Side-chain changes in an antibody Fv against an LPD29 domain-containing protein

The target was an LPD29 domain-containing protein from Cellulosimicrobium, possibly a single domain of it.

Target sequence: MGAADQIVKVPAVEAARRLRAALRVAFPGQKFSVRTRRSTYGHGLSVRWAGGPTQTAVGAVASAFEGRRSDAMTDCSRPVTVTYAGARVRYLVTDIDVYRVDDEQGE

Starting Fv, numbered sequentially within VH and within VL: VH: QVQLQESGPGLVKPSETLSLTCAVSGYSISGGYAWGWIRQPPGKGLEWIGSILLIELANYNPSLKSRVTISVDTSKNQFSLKLSSVTAADTAVYYCAGISAYLGAIDNWGQGTLVTVSS VL: QSVLTQPPSVSAAPGQKVTISCSGSSSNIGRYAVSWYQQLPGTAPKLLIYDNNKRPSGIPDRFSGSKSGTSATLGITGLQTGDEADYYCGTGGFFTPWVFGGGTKLEIK

Predicted complex (target, then binder):
């Protein structure tokens, strides 16, 4: 790590925009609703879609944009740093909720 | 059927830049894959170099990050690797790869190309 | 040192079975799906198992995978001489760094 690291803090609206772009590429033709929502300690993201990819698959893409991670040993969450466009980033996002809405078409 | 083929010089001088191209056929490079590079020094294991999904969404191995660039040329359906300031430690077979979001796995591998770094 | 730990080698006779372990942490195996890759001598790796325990088309059911906590296991039954290869576990998110085990050489004696 030579020089002091610079961490770019990214607001939830921009995190949602980046997540929406990533989902579009990862799952071509699949429509997603990516919304910010207010939470007790800031803003979270909510991802909704019908059919297509599983919640596990979408969650794996969404994990690239997480802003906090739970620590099961301490039962606390901590901010995390991730990478975007070569920069170290901290998304100002409390949590990302991914949910596939059931429909008659199945997966 | 996705097919990947590496191309580029097999011999690179120390301190120069290793440059490889992966041609993608049977699938649009703008589709649902992240595209990556993995190398394997002779007789050793696999090492992930980096991956790219969008021009702004590239991730690189932290040990190589300062020397690596991966780019995509959608008009040619190709992606590329540049690794600068090479040494003998960069001698390896280089594989291009496709990472599937649906599978959560490296679904497709190129056949590999040996790059030797030697004076 | 690889991030994921595999035994350097395993051996067995034809017709027998083996398991190959892969040990990681909560930040890799505990978080992302595990995949396994077979590398026959002189060839590129090939996807053998994905999503912990699923086989791509064309992979016989004598290959199996499992995951428990931060560890994963590849099982191979009915060993054939053609199974002699290096086997790698790997894991990663779609955009996060990928990590591999150091590889396990399977010898059929």
């Amino acid at each position: 790590m030579g020089a002091a690291d610079q961490i770019v803090k990214v607001p939830a609206v921009e995190a949602a925009r980046r997540l929406r772009a990533a989902l579009r590429v990862a799952f071509p033709g699949q429509k997603f609703s990516v919304r910010t929502r207010r939470s007790t300690y800031g803003h979270g993201l909510s991802v909704r879609w019908a059919g297509g990819p599983t919640q596990t698959a979408v969650g794996a893409v969404a994990s690239a944009f997480e802003g906090r991670r739970s620590d099961a040993m301490t039962d606390c969450s901590r901010p995390v740093t991730v990478t975007y466009a070569g920069a170290r980033v901290r998304y100002l996002v409390t949590d990302i909720d991914v949910y596939r809405v059931d429909d008659e078409q199945g997966e | 059927q996705v097919q990947l083929q590496e191309s580029g010089p097999g011999l690179v001088k120390p301190s120069e830049t290793l440059s490889l191209t992966c041609a993608v056929s049977g699938y649009s490079i703008s589709g649902g894959y992240a595209w990556g590079w993995i190398r394997q020094p002779p007789g050793k294991g696999l090492e992930w170099i980096g991956s790219i999904l969008l021009i702004e969404l590239a991730n690189y191995n932290p040990s190589l990050k300062s020397r690596v660039t991966i780019s995509v040329d959608t008009s040619k359906n190709q992606f590329s690797l540049k690794l600068s300031s090479v040494t003998a430690a960069d001698t390896a077979v280089y594989y291009c790869a496709g990472i599937s979001a649906y599978l959560g796995a490296i679904d497709n591998w190129g056949q590999g190309t040996l790059v030797t770094v030697s004076s | 040192q690889s991030v994921l730990t595999q035994p350097p080698s395993v051996s067995a006779a034809p017709g027998q079975k083996v398991t190959i372990s892969c040990s990681g942490s909560s930040s890799n195996i505990g978080r992302y799906a595990v995949s396994w890759y077979q590398q026959l001598p002189g060839t590129a790796p090939k996807l053998l198992i994905y999503d912990n325990n699923k086989r791509p088309s064309g992979i016989p059911d004598r290959f199996s995978g499992s995951k428990s906590g931060t560890s994963a296991t590849l099982g191979i039954t009915g060993l054939q001489t053609g199974d002699e290869a290096d086997y790698y576990c790997g894991t990663g998110g779609f955009f996060t760094p990928w990590v591999f085990g150091g590889g396990t050489k399977l010898e059929i004696k």

All structures and shifts in binding were predicted by computation, and none was checked by measurement.

The first step put glycine in place of VH Ala101, a CDR-H3 residue that rested against target Ala26 and Phe27. The variant was predicted to bind worse and was set aside. It could not be placed reliably on the target. Glycine lacks the methyl group and loosens the backbone, and either effect may have mattered.

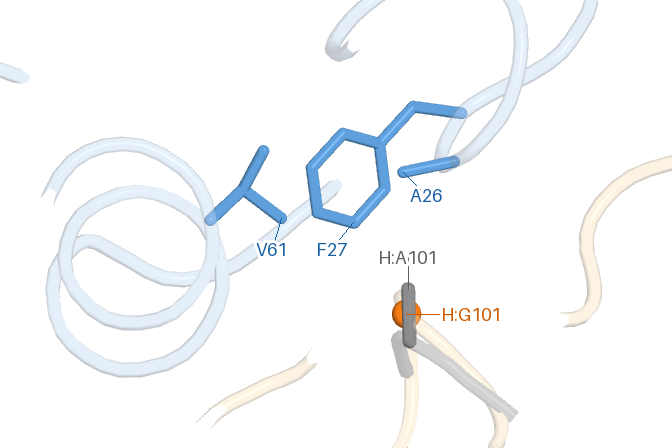
Glycine in place of VH Ala101 near target Ala26, Phe27 and Val61, with the old side chain gray, the new one orange and target residues blue. Only one of the repeated predictions is pictured each time, with dashes for its possible hydrogen bonds; some don't hold up in repeat predictions, and the text doesn't count them.

Next came valine in place of VH Glu56 in CDR-H2. The glutamate lay against target Tyr84 and shared a backbone hydrogen bond with Ala85. The variant showed better predicted binding and became the best design so far. The backbone bond survived, and another appeared between VH Gly32 and target Val25. Valine favors an extended backbone and carries no charge, which probably suited pairing beside the target's strand.

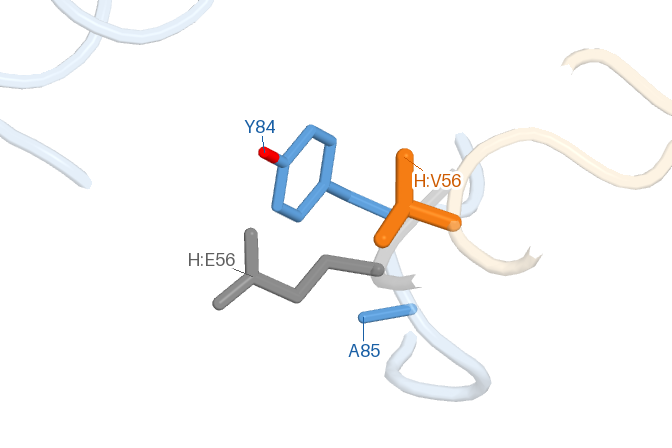
Valine in place of VH Glu56, with target Tyr84 and Ala85.

Tyrosine was then tried in place of VH Gly32, the CDR-H1 residue bonded through its backbone to target Val25. Given this change, the variant was expected to fall far short of the best design so far, and it was dropped. Its position on the target was uncertain. So close a backbone approach probably left no room for a ring.

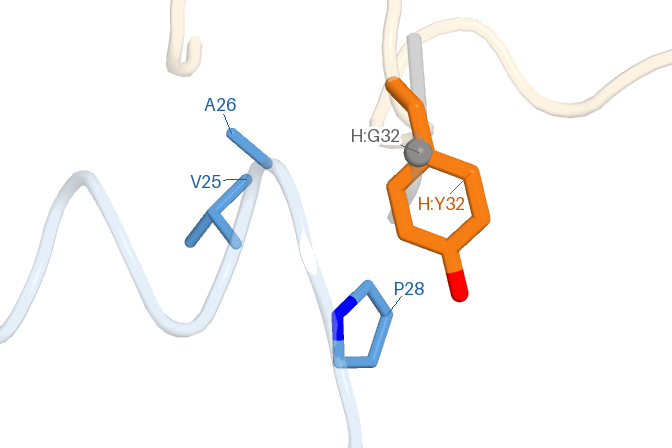
Tyrosine in place of VH Gly32, with target Val25, Ala26 and Pro28.

In CDR-L3, isoleucine was put in place of VL Phe94, which at this stage touched target Ala60 and Val61. After the change, a gain in affinity was predicted, and the isoleucine was carried forward alongside VH Val56. It touched only Val61. A branched hydrocarbon suits that nonpolar partner, but the contacts did not explain the improvement.

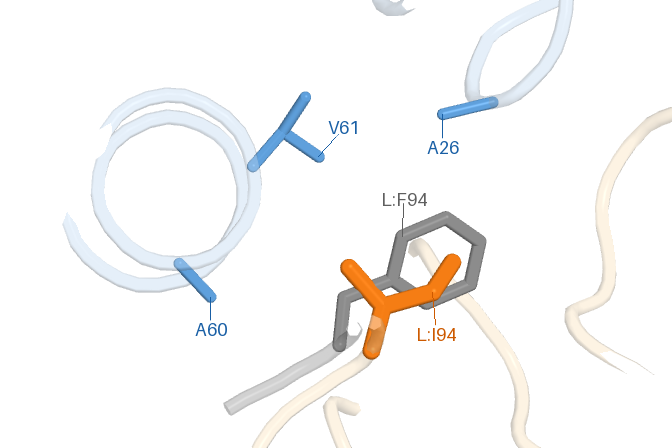
Isoleucine in place of VL Phe94, with target Ala26, Ala60 and Val61.

The following step put tyrosine in place of VL Phe95, whose ring sat among the helical target residues Ala22, Val61 and Ala64. Built from the best design so far, this variant was predicted to be much the weaker binder and was discarded. No dependable arrangement of the complex emerged. The added hydroxyl may have been crowded, or buried without a polar partner.

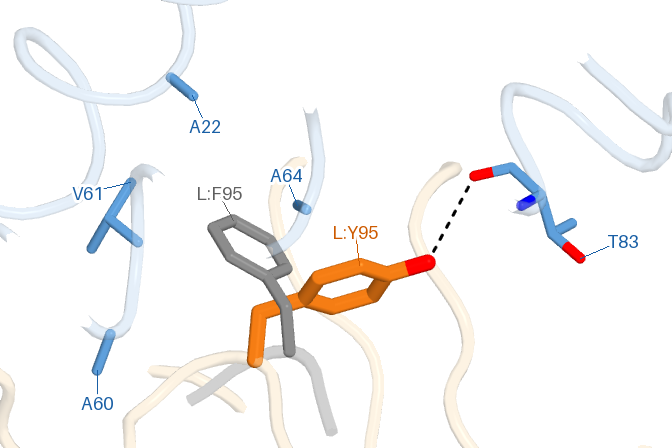
Tyrosine in place of VL Phe95, with target Ala22, Ala60, Val61, Ala64 and Thr83.

One step combined glutamate in place of VH Ser30 with tyrosines in place of VH Leu53 and VH Val56. Ser30 grazed target Val25 and Leu53 leaned on it, while Val56 now lay against Tyr84 and Ala85 and kept its backbone bond. The variant was predicted to bind far worse, and none of the changes was kept. The model settled on no clear complex. Bulk or charge near these nonpolar surfaces may have been responsible, but no single change could be blamed.

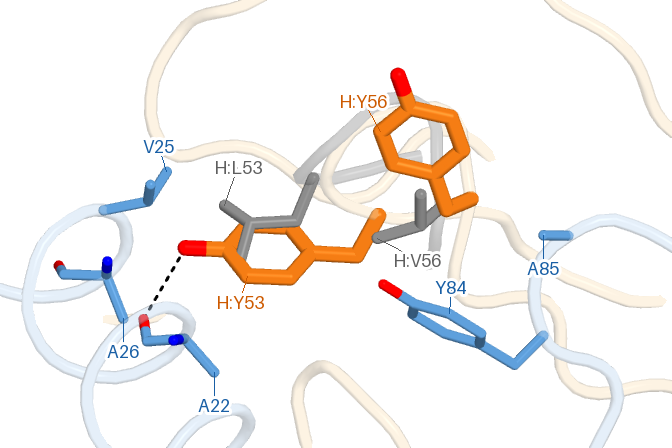
Tyrosines in place of VH Leu53 and VH Val56, with target Ala22, Val25, Ala26, Tyr84 and Ala85.

Another combination put methionine in place of VH Gly31 and tyrosines in place of VH Leu57 and VL Arg31. Gly31 brushed target Val25 and Pro28, and Leu57 nestled against Phe65 and Tyr84. Arg31, in CDR-L1, formed a salt bridge with target Glu66 while lying against the like-charged Arg69. The variant showed much poorer predicted binding and was rejected.

Met31 reached target Pro28. Tyr57 kept the leucine's partners, added Ala22 and hydrogen-bonded to the backbone of Arg18, and VL Phe95 gained target Phe65. VL Tyr31, however, only skimmed target Ser63 and Arg69. Losing the salt bridge may have outweighed the new contacts, although the changes were not tested separately.

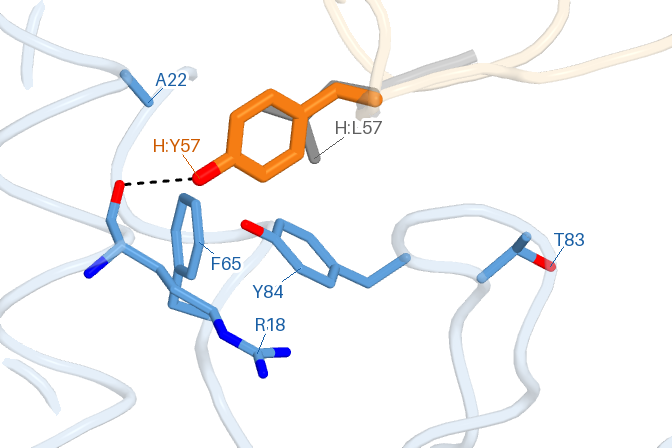
Tyrosine in place of VH Leu57, with target Arg18, Ala22, Phe65, Thr83 and Tyr84.

Leucine was next put in place of VL Phe95, the ring against target Ala22, Val61 and Ala64. Given leucine, the variant was expected to roughly equal the best design so far, which therefore stood. Leu95 touched target Val61, Ala64 and Phe65, and VH Leu53 picked up Ala22, but VH Val56 lost its hold on Tyr84 and Ala85. Taken with the tyrosine result, this suggested that nonpolar character mattered more here than an aromatic ring.

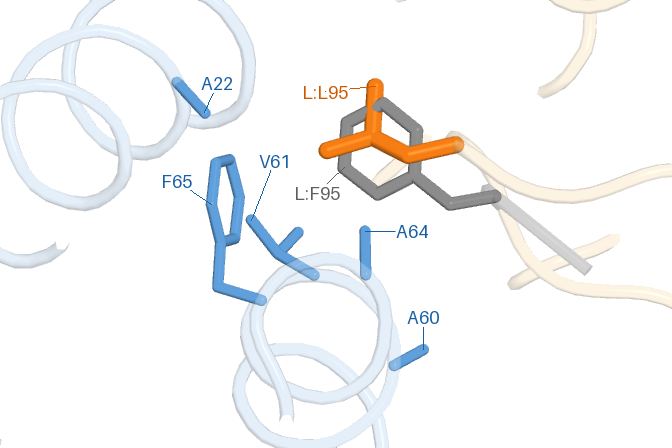
Leucine in place of VL Phe95, with target Ala22, Ala60, Val61, Ala64 and Phe65.

The next step joined serine in place of VH Gly31, glycine in place of VH Ala101 and lysine in place of VL Arg31. The old residues had respectively brushed target Val25 and Pro28, rested on Ala26 and Phe27, and paired with Glu66 beside Arg69. After these changes, a large loss in affinity was predicted, and they were abandoned.

Ser31 and Gly101 made only faint contact, and Lys31 lay against target Thr56 with no salt bridge. VH Leu53 and Leu54 found new partners, but the VH Gly32 backbone bond disappeared, as did the contacts of VH Tyr102 with target Pro53 and VL Ile94 with target Val61. Gly101 had been unfavorable alone and probably contributed, while the shares of the other changes remained unknown.

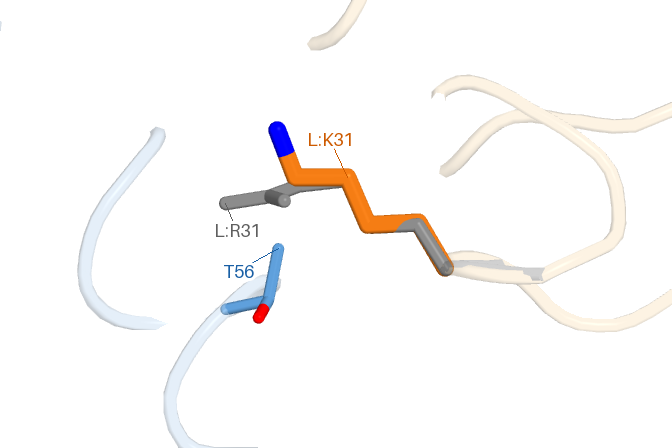
Lysine in place of VL Arg31, with target Thr56 and the old binder laid onto the new pose.

Tryptophan was then put in place of VH Ala101, against target Ala26 and Phe27. Derived from the best design so far, the variant was predicted to be by far the weaker binder and was not retained. It found no trustworthy placement. The indole was probably too large for a space that suited a methyl group.

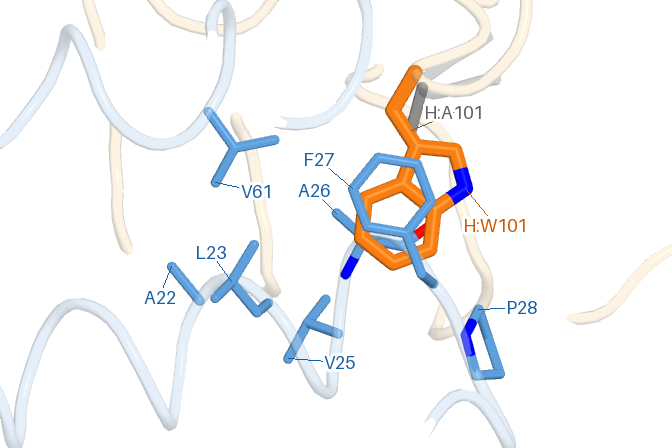
Tryptophan in place of VH Ala101, laid onto the earlier design's pose, with target residues including Ala26, Phe27 and Val61.

Lysine in place of VL Ile94 altered a side chain that touched target Val61. This variant was predicted to bind far worse, so isoleucine stayed. How it sat on the target was unresolved. A charge against this nonpolar helix face would probably have lost water without gaining an acidic partner.

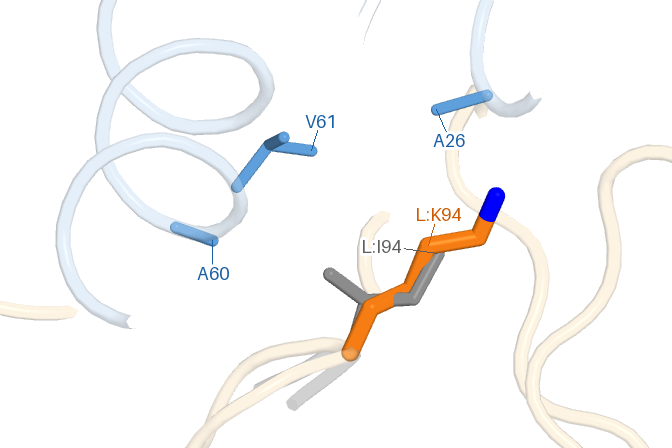
Lysine in place of VL Ile94, with target Ala26, Ala60 and Val61.

A further step combined arginine in place of VH Gly32, glutamate in place of VH Val56 and glycine in place of VH Ala101. These positions supplied the backbone bond to target Val25, the pairing at Tyr84 and Ala85, and the contact with Ala26 and Phe27. The variant showed much poorer computed binding and was set aside. No reliable complex was obtained. Glu56 and Gly101 had each been the poorer option in single comparisons, and arginine may have crowded position 32, as tyrosine had seemed to do.

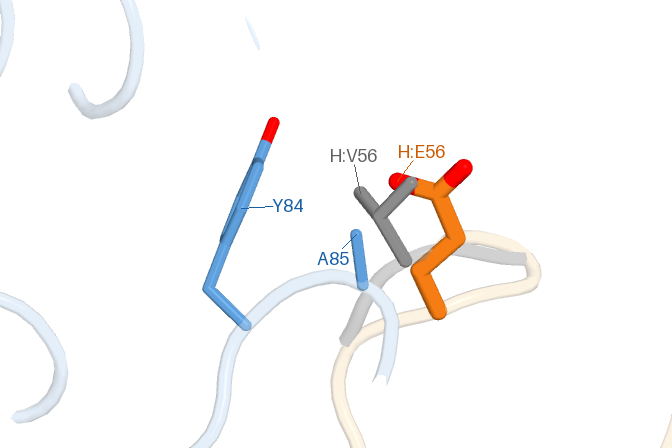
Glutamate in place of VH Val56, with target Tyr84 and Ala85.

Isoleucine was tried in place of VH Leu53, the CDR-H2 residue leaning on target Val25. Given isoleucine, the variant was expected to fall far below the best design so far, and leucine remained. Ile53 still touched Val25, but VH Val56 lost its contact with target Tyr84, and VH Leu57 lost Phe65. Branching nearer the backbone may have disturbed the rest of the loop.

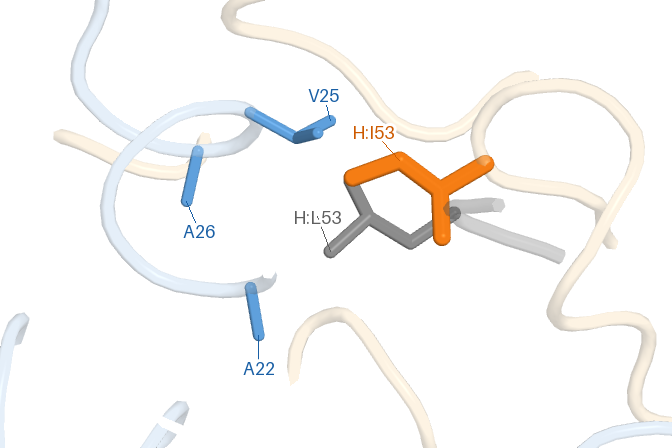
Isoleucine in place of VH Leu53, with target Ala22, Val25 and Ala26.

Aspartates were then put in place of VH Asn59 and VL Pro97, together with phenylalanine in place of VL Ile94. The asparagine and proline had no steady contact with the target, and the isoleucine touched Val61. After these changes, a gain in affinity was predicted, and the variant became the best design so far.

Asp97 formed a salt bridge with target Arg69, while Asp59 only grazed Thr81 and Val82. The restored Phe94 spanned target Val25, Ala26 and Val61 and made a backbone hydrogen bond with Ala60. VH Leu53 moved to target Ala22 and VH Ile55 met Ala21 and Ala22, while VH Gly32, Leu53 and Leu54 let go of Val25. The salt bridge was a plausible contributor, especially as phenylalanine had earlier trailed isoleucine, but no change was isolated.

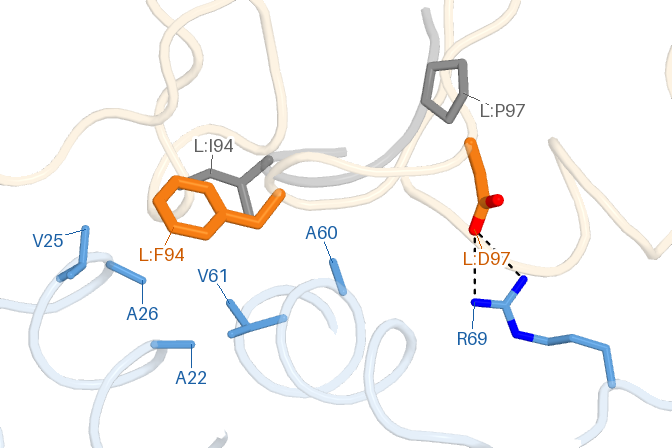
Phenylalanine in place of VL Ile94 and aspartate in place of VL Pro97, with target residues including Val25, Ala26, Ala60, Val61 and Arg69.

Isoleucine was put in place of VH Ala101, which still rested on target Ala26 and Phe27. Built from the new best design, the variant was predicted to be much the weaker binder and was dropped. Ile101 touched target Phe27 and Val61, and the Fv shifted. VH Leu54 and VL Phe94 gained contacts, but VH Leu53 and Ile55 lost theirs around target Ala21 and Ala22. The larger side chain had probably pushed the Fv out of its fit.

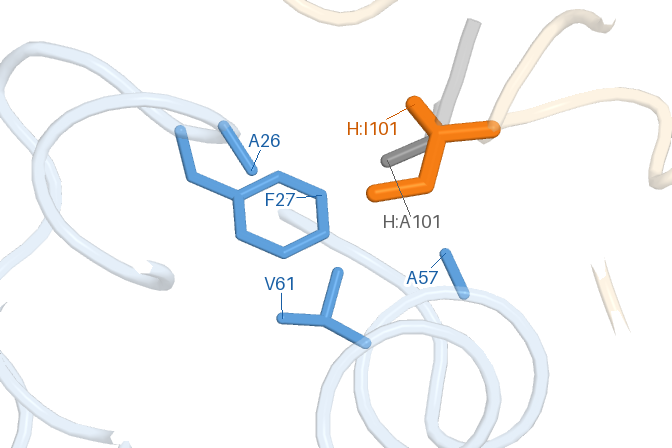
Isoleucine in place of VH Ala101, with target Ala26, Phe27, Ala57 and Val61.

Valine was put in place of VL Ser26, a CDR-L1 residue with no steady target contact. The variant was predicted to bind about as well, and serine was retained. Valine likewise found no lasting partner, which probably explained the parity. Elsewhere, VH Leu53 and Leu54 gained contacts while VH Ile55 and Tyr102 lost some.

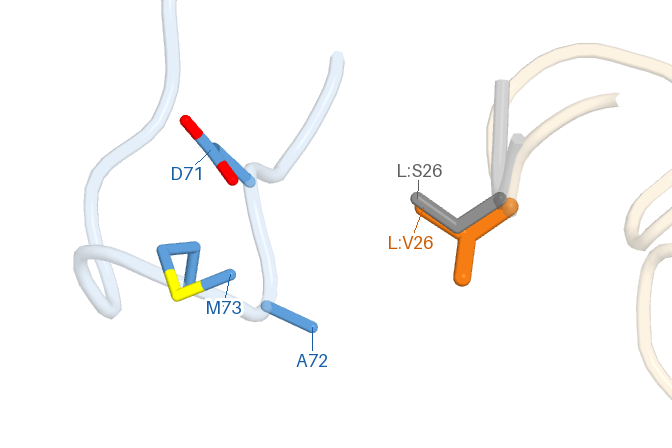
Valine in place of VL Ser26, with target Asp71, Ala72 and Met73.

The best design overall carried VH Val56, VH Asp59 and VL Asp97, with VL position 94 back at its original phenylalanine. It was predicted to bind far better than the starting Fv, and its interface was modelled with confidence.

Final sequence: VH: QVQLQESGPGLVKPSETLSLTCAVSGYSISGGYAWGWIRQPPGKGLEWIGSILLIVLADYNPSLKSRVTISVDTSKNQFSLKLSSVTAADTAVYYCAGISAYLGAIDNWGQGTLVTVSS VL: QSVLTQPPSVSAAPGQKVTISCSGSSSNIGRYAVSWYQQLPGTAPKLLIYDNNKRPSGIPDRFSGSKSGTSATLGITGLQTGDEADYYCGTGGFFTDWVFGGGTKLEIK

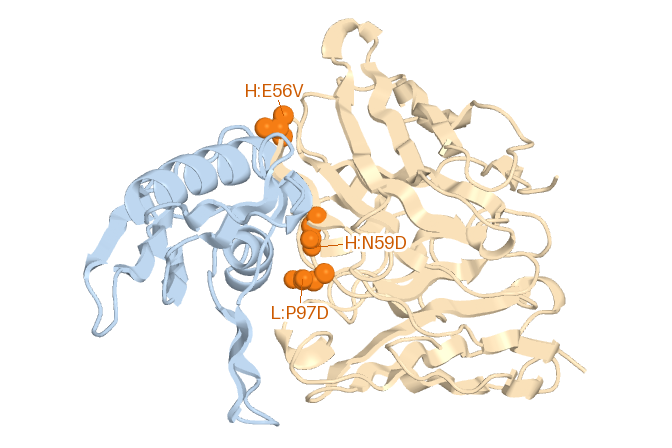
The whole final complex, with the target pale blue, the binder pale orange and side chains that differ from the start as orange spheres.

Taken together, the predictions favored nonpolar side chains of well-matched size on the target's helices. Alanine at VH 101 suited target Ala26 and Phe27 better than anything smaller or larger that was tried, with VH Tyr102 beside it on Phe27 and Pro53. Leucine was preferred to isoleucine at VH 53, near target Ala22 and Val25. Around target Val61 and Ala64, the predictions favored phenylalanine or isoleucine at VL 94, depending on the surrounding design, and phenylalanine or leucine at VL 95.

Along the target's strand, they favored valine over glutamate at VH 56, in a design where VH Val56 and Ala58 made backbone bonds with target Ala85 and Thr83, and VH Leu57 covered target Phe65 and Tyr84. The favored charges paired VL Arg31 with target Glu66 and VL Asp97 with target Arg69, though both were judged only in combined changes. The predictions counted against bulk at VH 32 or VH 101, a charge at VL 94 and a hydroxyl on the ring at VL 95.